The surface in question is on a bacterial glutaredoxin family protein, a small redox protein. The binder covers two helical stretches, Ile14 to Tyr15 and Glu40 to Glu52, and two loops, Leu10 to Cys13 and Met56 to Phe59. The helical face mixes greasy residues (Phe44, Leu47) with charged ones (Glu40, Lys43, Lys48, Lys51, Glu52), while the loops offer Met56, Val57 and Phe59 along with exposed backbone.

The binder is a 94-residue minibinder that meets this surface mostly with its strands. At each step, one or two edits were made to the best design so far, which I will call the template. All the structures and outcomes here were computed by a model, and none has been confirmed by experiment.

Target sequence: MDKKIKMYALSTCIYCQNAKAWFADKNIEYDCVDVDLLEEGKKFSVLKEIKEKVGMVSFPTIFIGDTVIKGYQPEHYKEALGL

Starting binder, the first template: GKKYYERRFDVPLSDDRTLRITVFYADEDEPKDMFLMLELWENFKDGKRTTIPAYVVEVEDKEEIKELLEAIKKKDEEEIYKIVMRIFNRALSQ

Modelled complex:
């Protein structure tokens, strides 16, 4: 099964930039939401959504299929992707 | 419609490090819908960046929401800092 990758990030966060670079360097496509760039109402709804899925919210938070990975953790990304 | 606010409070830790507190809240009659974000900002040659994961918590205690809103209205930055750190210390100790 192809796994969908969704990243929630802040555009100015170095850990988020590192995660984005890791996926780009490996030519892995992913959807990214830079939460700090969202309109105010959308920002609230997204924060609420993330909190409901993962509890305490931190950035980056990356969903690979059904797996949730918090922070810049390349080894966990590889494991979730079966690499 | 519903109005949302962001209030930022920067606490300098050193010449090149700042603790940034951001309070997100809604303009409603009832005290609800509040998130707090804690970031460490550091200076780099290409601008400032956060160097730890940003942590966000929802404020779930109605009395703490009221307390923080009152401090924001008064522009009492020391009280804002005390309340925010109390909430984060509690959340991170769990």
């Amino acid at each position: 099964m192809d796994k969908k990758i969704k990243m929630y990030a802040l555009s100015t966060c170095i850990y988020c930039q590192n995660a984005k670079a890791w996926f780009a360097d490996k030519n892995i496509e992913y959807d990214c939401v830079d939460v700090d760039l969202l309109e105010e109402g959308k920002k609230f709804s997204v924060l609420k959504e993330i909190k409901e899925k993962v509890g305490m919210v931190s950035f980056p938070t990356i969903f690979i299929g059904d797996t949730v990975i918090k922070g810049y953790q390349p080894e966990h990304y590889k494991e979730a992707l079966g690499l | 419609g519903k109005k949302y606010y962001e209030r930022r409070f920067d606490v300098p830790l050193s010449d090149d490090r700042t603790l940034r507190i951001t309070v997100f809240y809604a303009d409603e009659d009832e005290p609800k819908d509040m998130f707090l974000m804690l970031e460490l900002w550091e200076n780099f040659k290409d601008g400032k960046r956060t160097t730890i994961p940003a942590y966000v918590v929802e404020v779930e205690d109605k009395e703490e929401i009221k307390e923080l809103l009152e401090a924001i209205k008064k522009k009492d930055e020391e009280e804002i800092y005390k309340i925010v750190m109390r909430i984060f210390n509690r959340a991170l100790s769990q």

### Step 1: strands 2 and 4

The edit was p.Phe24Leu/p.Val56Met, and it ranked lower than the template, which stayed as it was. On strand 2, the binder's Phe24 had packed against the target's Lys43, Phe44 and Leu47; Leu24 kept only Phe44. On strand 4, residue 56 kept its backbone hydrogen bond with the target's Val57, and the new Met56 reached Leu47. A smaller side chain at 24 may have covered less of the helix, but the two changes came together and neither can be blamed alone.

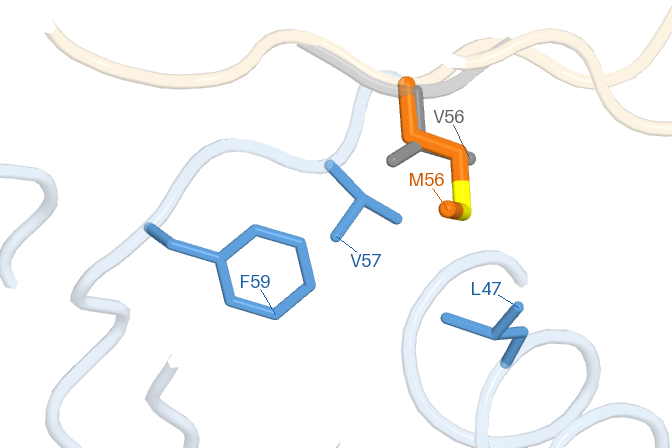
Close-up of p.Val56Met, with the old side chain in gray, the new one in orange and target residues Leu47, Val57 and Phe59 in blue. Throughout, dashed lines are the polar contacts of just the one model drawn; some don't hold up in repeat predictions, and the text doesn't count them.

### Step 2: two positions on strand 4

The edit was p.Thr50Phe/p.Val56Phe, a poorer predicted binder than the template, which was kept. Thr50 had shared backbone hydrogen bonds with the target's Thr12 and Ile14, and Val56 had paired with and packed against Val57. With both phenylalanines in place, the model could not settle on a reliable arrangement, so there are no new contacts to read. Two bulky rings on a closely paired strand were perhaps too large to fit.

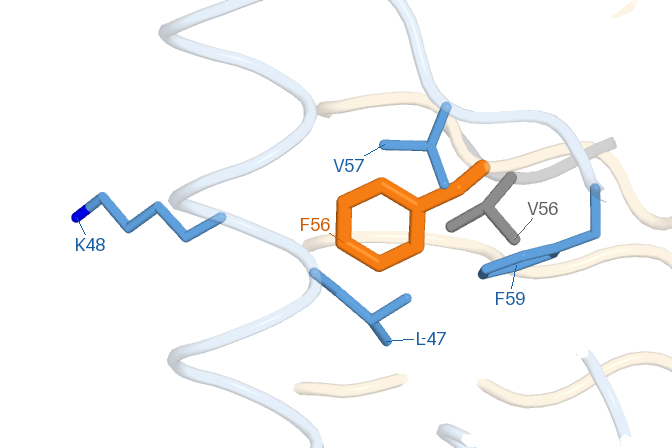
Close-up of p.Val56Phe, with the old side chain in gray, the new one in orange and target residues Leu47, Lys48, Val57 and Phe59 in blue.

### Step 3: strand 2 and a loop

The edit was p.Ala26Gln/p.Glu60Met, predicted to be tolerated, with no real change in rank; the template stayed. Ala26, on strand 2, had only grazed the target's Phe44, and Gln26 rested on it more fully. In the loop after strand 4, Glu60 had formed a salt bridge with the target's Lys51, and Met60 found no lasting partner. The gain at one site may have offset the lost charge pair at the other.

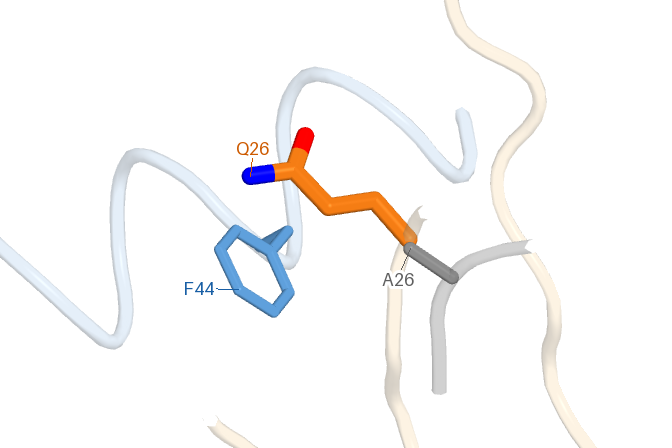
Close-up of p.Ala26Gln, with the old side chain in gray, the new one in orange and target residue Phe44 in blue.

### Step 4: strands 3 and 4

The edit was p.Asp33Tyr/p.Tyr55Met, about as likely to bind as the template, by the model, and it was not carried forward. Asp33, on strand 3, had packed against the target's Phe44; Tyr33 did so too, and added packing and a hydrogen bond to Lys48. On strand 4, Tyr55 had rested on Ser58, whereas Met55 only brushed Met56 and Val57. The salt bridge from Glu60 to Lys51 was also lost, so gains and losses may simply have balanced.

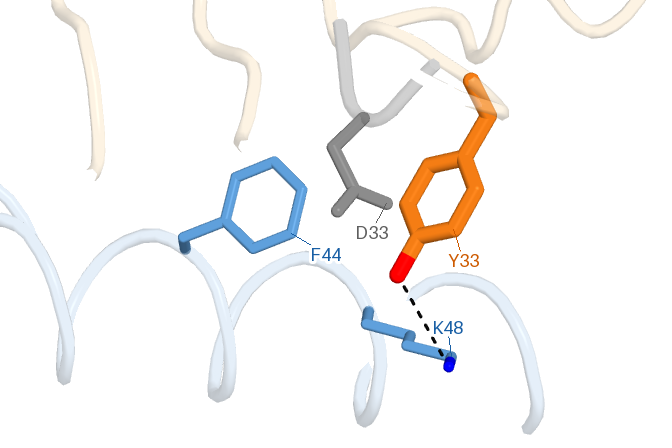
Close-up of p.Asp33Tyr, with the old side chain in gray, the new one in orange and target residues Phe44 and Lys48 in blue.

### Step 5: strand 2 again, with strand 4

The edit was p.Phe24Tyr/p.Val57Leu, and predicted binding was essentially unchanged, so the template stood. Tyr24 held on to the target's Leu47 but gave up Lys43 and Phe44. Val57, on strand 4, had packed against Met56, and Leu57 scarcely met it. Elsewhere, the binder's Tyr55 picked up Met56 and its Ile52 picked up Tyr15, which may have made up for the losses.

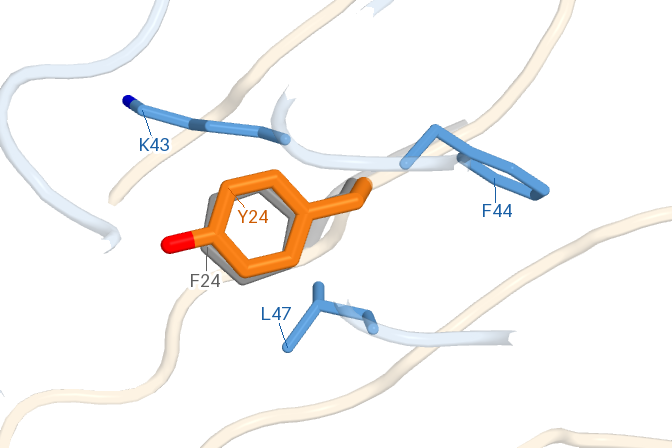
Close-up of p.Phe24Tyr, with the old side chain in gray, the new one in orange and target residues Lys43, Phe44 and Leu47 in blue.

### Step 6: position 56 alone

The edit was p.Val56Ala, a better predicted binder than the template, and it became the new template. Ala56 kept both the backbone pairing with the target's Val57 and the packing against it. Around it, the binder's Met37 now reached Phe59 and Tyr55 reached Met56. A smaller side chain here probably let the neighbors settle closer, and because this edit stood alone, the gain belongs to it.

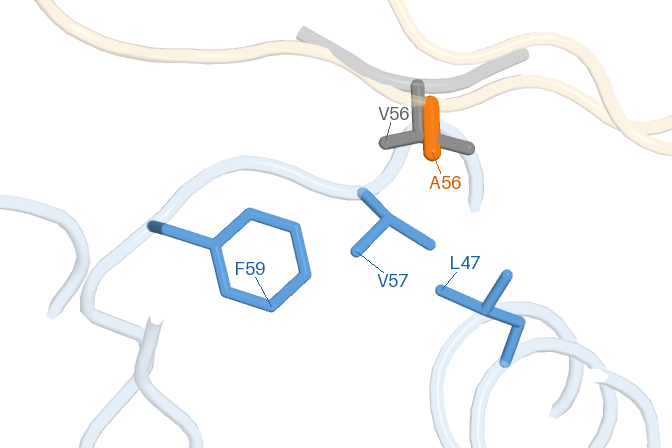
Close-up of p.Val56Ala, with the old side chain in gray, the new one in orange and target residues Leu47, Val57 and Phe59 in blue.

### Step 7: two positions on strand 3

The edit was p.Asp33Glu/p.Phe35Ser, predicted to be highly damaging, and the template was kept. Glu33 did well by its contacts, holding the target's Phe44 and adding a salt bridge with Lys48. Phe35 had spread over Phe44, Leu47, Lys48 and Lys51, while Ser35 touched only the first two. The salt bridges from Glu58 and Glu60 to the target's lysines also vanished. Losing a large aromatic side chain is the likelier cause, though the edits were not separated.

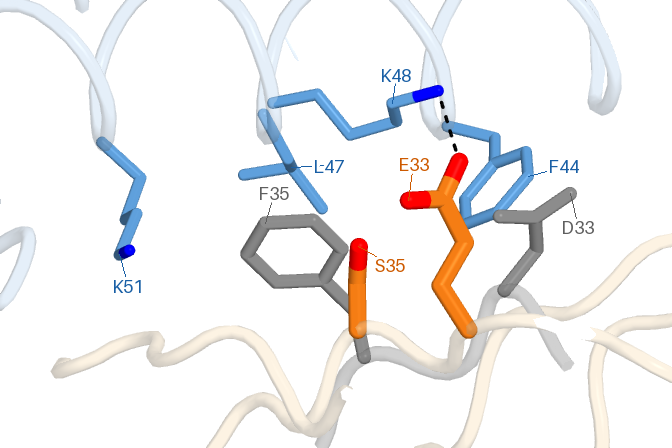
Close-up of p.Asp33Glu/p.Phe35Ser, with the old side chains in gray, the new ones in orange and target residues Phe44, Leu47, Lys48 and Lys51 in blue.

### Step 8: strand 3, two tyrosines

The edit was p.Phe35Tyr/p.Met37Tyr, far less likely to bind, by the model, so the template did not change. Phe35 had covered the helix from Phe44 to Lys51, and Met37 had packed against the target's Leu10 and Phe59. With both tyrosines, no dependable placement emerged. The added polarity at 35 or the added bulk at 37 may have been at fault; the step cannot say which.

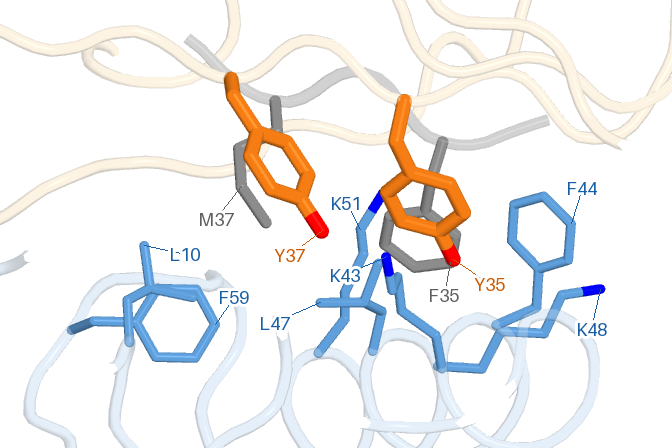
Close-up of p.Phe35Tyr/p.Met37Tyr, with the old side chains in gray, the new ones in orange and target residues Leu10, Lys43, Phe44, Leu47, Lys48, Lys51 and Phe59 in blue.

### Step 9: strand 2 with position 51

The edit was p.Phe24Leu/p.Thr51Val, and predicted binding was far stronger than for the template, so both changes were carried forward. This time Leu24 packed against the target's Glu40, Lys43 and Phe44, where Phe24 had met Lys43 and Leu47. On strand 4, the backbone of Thr51 had bonded to Tyr15; Val51 lost that bond and only skimmed Ile14. The contacts do not fully account for so large a gain, and the credit has to be shared.

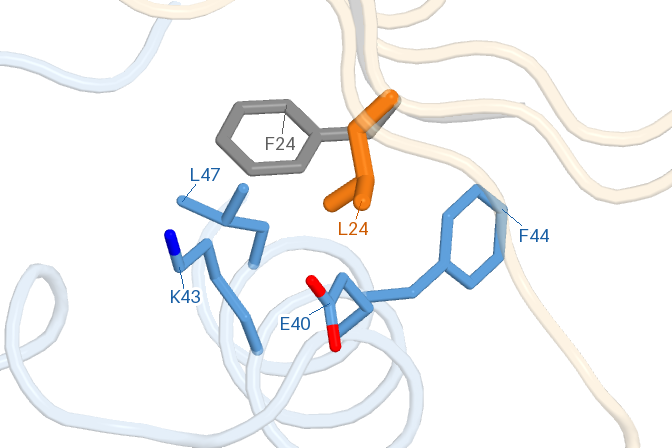
Close-up of p.Phe24Leu, with the old side chain in gray, the new one in orange and target residues Glu40, Lys43, Phe44 and Leu47 in blue.

### Step 10: strand 3, positions 33 and 35

The edit was p.Asp33Val/p.Phe35His, and it ranked far lower than the template, which remained. Val33 still packed against the target's Phe44. His35 kept Phe44, Leu47 and Lys48 but lost Lys51, and the binder's Glu58 lost its salt bridge with Lys48. A more polar ring on a greasy patch, and one less negative charge near the lysines, could each have hurt.

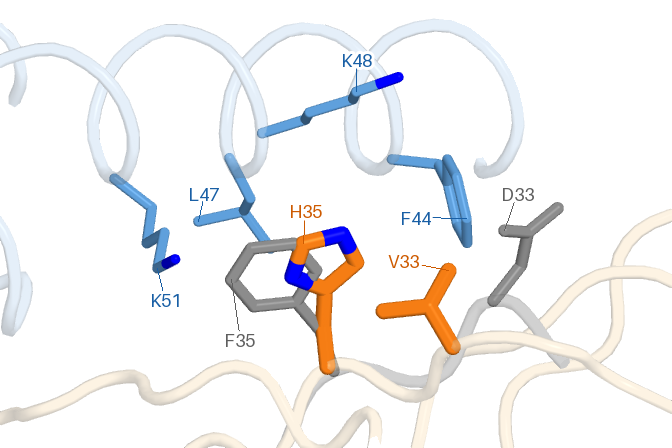
Close-up of p.Asp33Val/p.Phe35His, with the old side chains in gray, the new ones in orange and target residues Phe44, Leu47, Lys48 and Lys51 in blue.

### Step 11: position 50 alone

The edit was p.Thr50Val, predicted to be tolerated but no improvement, so the template stayed. Thr50, on strand 4, had by now only light contact with the target's Thr12, Cys13 and Ile14, and Val50 kept just a light touch on Thr12. With so little contact before or after, a small effect is unsurprising.

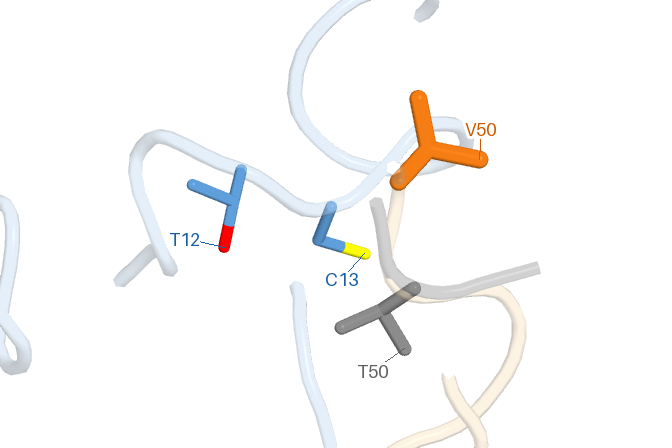
Close-up of p.Thr50Val, with the old side chain in gray, the new one in orange and target residues Thr12 and Cys13 in blue.

### Step 12: position 4 alone

The edit was p.Tyr4Phe, which ranked level with the template and was not adopted. On strand 1, Tyr4 had packed against the target's Glu40, Gly41 and Phe44, and Phe4 met the same three. The aromatic ring appears to do the work here, with the hydroxyl adding little.

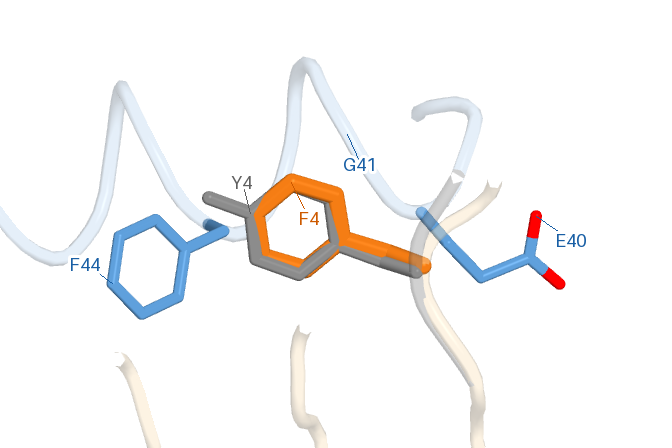
Close-up of p.Tyr4Phe, with the old side chain in gray, the new one in orange and target residues Glu40, Gly41 and Phe44 in blue.

### Step 13: position 50 with position 53

The edit was p.Thr50Val/p.Pro53Lys, predicted to be advantageous, and it became the new template. Val50 now packed against the target's Ile14, greasy against greasy. Pro53, also on strand 4, had just reached Tyr15, and Lys53 had no lasting contact at all. Since p.Thr50Val alone had changed little, the gain seems to need Lys53 or the pairing, but the contacts do not show why.

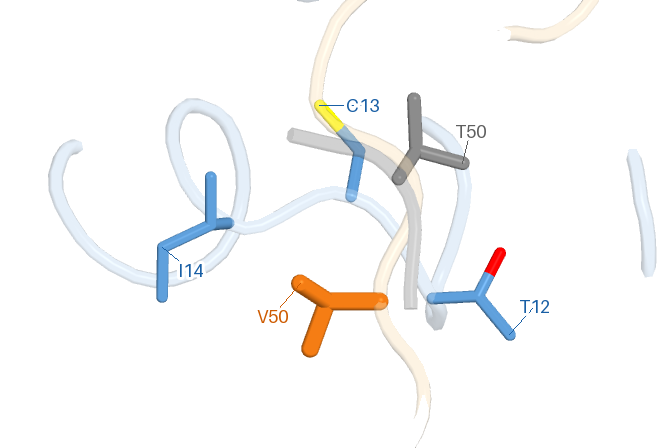
Close-up of p.Thr50Val, with the old side chain in gray, the new one in orange and target residues Thr12, Cys13 and Ile14 in blue.

### Step 14: strand 4 and helix 2

The edit was p.Glu58Val/p.Leu92Val, a poorer predicted binder than the template, which was kept. Glu58 had formed salt bridges with the target's Lys48 and Lys51, despite sitting near the like-charged Glu52; Val58 only packed against Lys51. On helix 2, Val92 still met Met56, as Leu92 had. Losing the negative charge between two lysines is the likelier cause, though the edits were tested together.

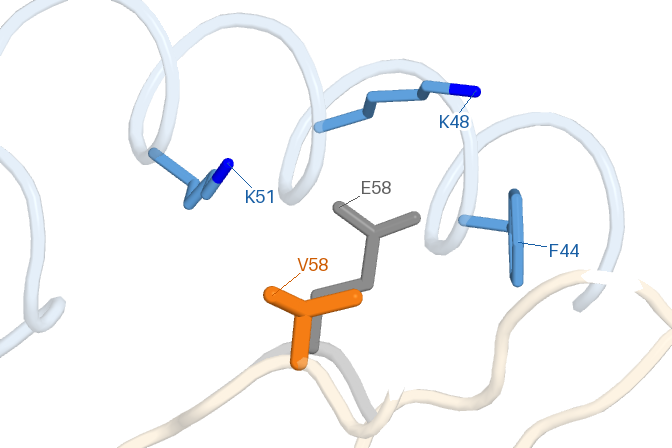
Close-up of p.Glu58Val, with the old side chain in gray, the new one in orange and target residues Phe44, Lys48 and Lys51 in blue.

### Step 15: position 56 revisited

The edit was p.Ala56Lys, predicted to be severely damaging, and the template stood. Ala56 had paired with the target's Val57 through its backbone and packed against it. With Lys56, no trustworthy arrangement was found. A long, charged side chain probably did not suit this close, greasy spot.

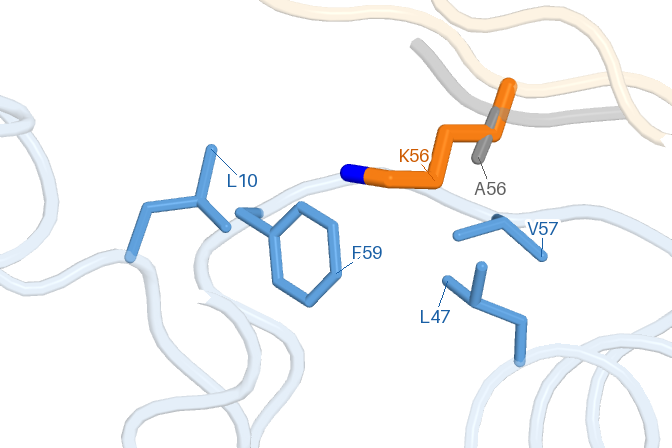
Close-up of p.Ala56Lys, with the old side chain in gray, the new one in orange and target residues Leu10, Leu47, Val57 and Phe59 in blue.

### Step 16: positions 35 and 58 together

The edit was p.Phe35Asn/p.Glu58Ser, much less likely to bind than the template, by the model, and it was not carried forward. Asn35 packed against the target's Phe44 and Leu47, and its side chain bonded to the backbone of Phe44, but it lost Lys48 and Lys51. Ser58 kept some packing on Lys51 without either salt bridge. One hydrogen bond probably could not replace an aromatic side chain and a charge, whose separate shares remain unknown.

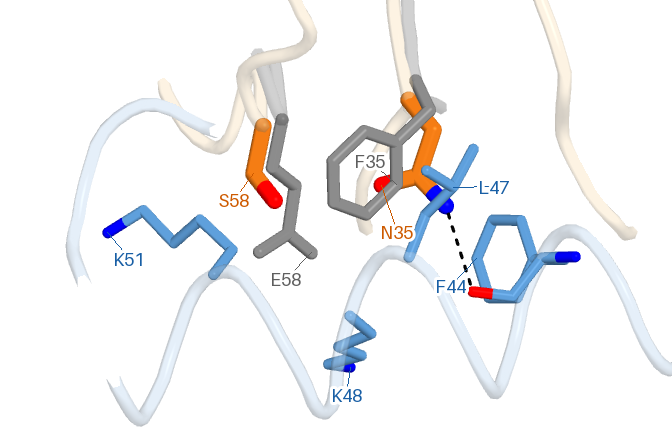
Close-up of p.Phe35Asn/p.Glu58Ser, with the old side chains in gray, the new ones in orange and target residues Phe44, Leu47, Lys48 and Lys51 in blue.

### Where the design ended

The best design overall was the template set at step 13. It carries p.Phe24Leu/p.Thr50Val/p.Thr51Val/p.Pro53Lys/p.Val56Ala and is a far better predicted binder than the start.

Final binder: GKKYYERRFDVPLSDDRTLRITVLYADEDEPKDMFLMLELWENFKDGKRVVIKAYAVEVEDKEEIKELLEAIKKKDEEEIYKIVMRIFNRALSQ

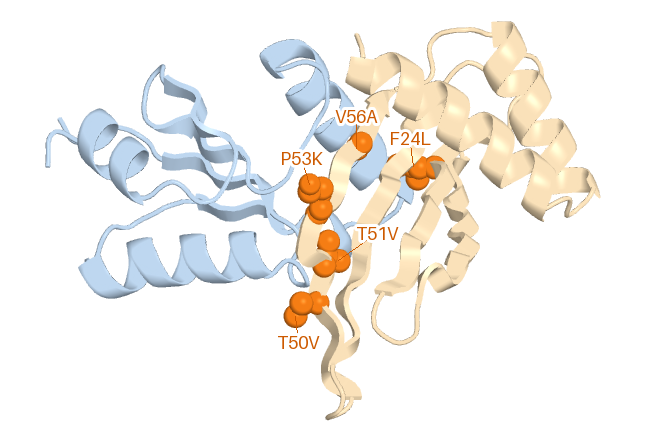
The whole final complex, with the target in pale blue, the binder in pale orange and the side chains that differ from the start as orange spheres.

### What this target wants from a binder

The predictions favor a large, purely greasy aromatic at position 35, lying over the target's Phe44, Leu47, Lys48 and Lys51. Serine, tyrosine, histidine and asparagine there all came with heavy losses, though always alongside a second edit. Position 4 also wants an aromatic ring, and tyrosine and phenylalanine served equally well.

Position 56 wants to be small. Alanine helped on its own and lysine was ruinous on its own, while methionine and phenylalanine fared poorly in pairs. Position 58 favors a negative charge facing Lys48 and Lys51, since both designs that removed it ranked lower, each with another change.

Leucine at 24 and valine at 51 did very well together, but leucine at 24 had also been part of a losing pair, so its value may depend on its surroundings. Valine at 50 was neutral alone and useful with lysine at 53. Position 33 looks more forgiving: tyrosine was tolerated there, and the poor results with glutamate and valine came with changes at 35.

What to avoid, on these predictions, is polarity at 35, bulk or charge at 56, and the loss of the negative charge at 58.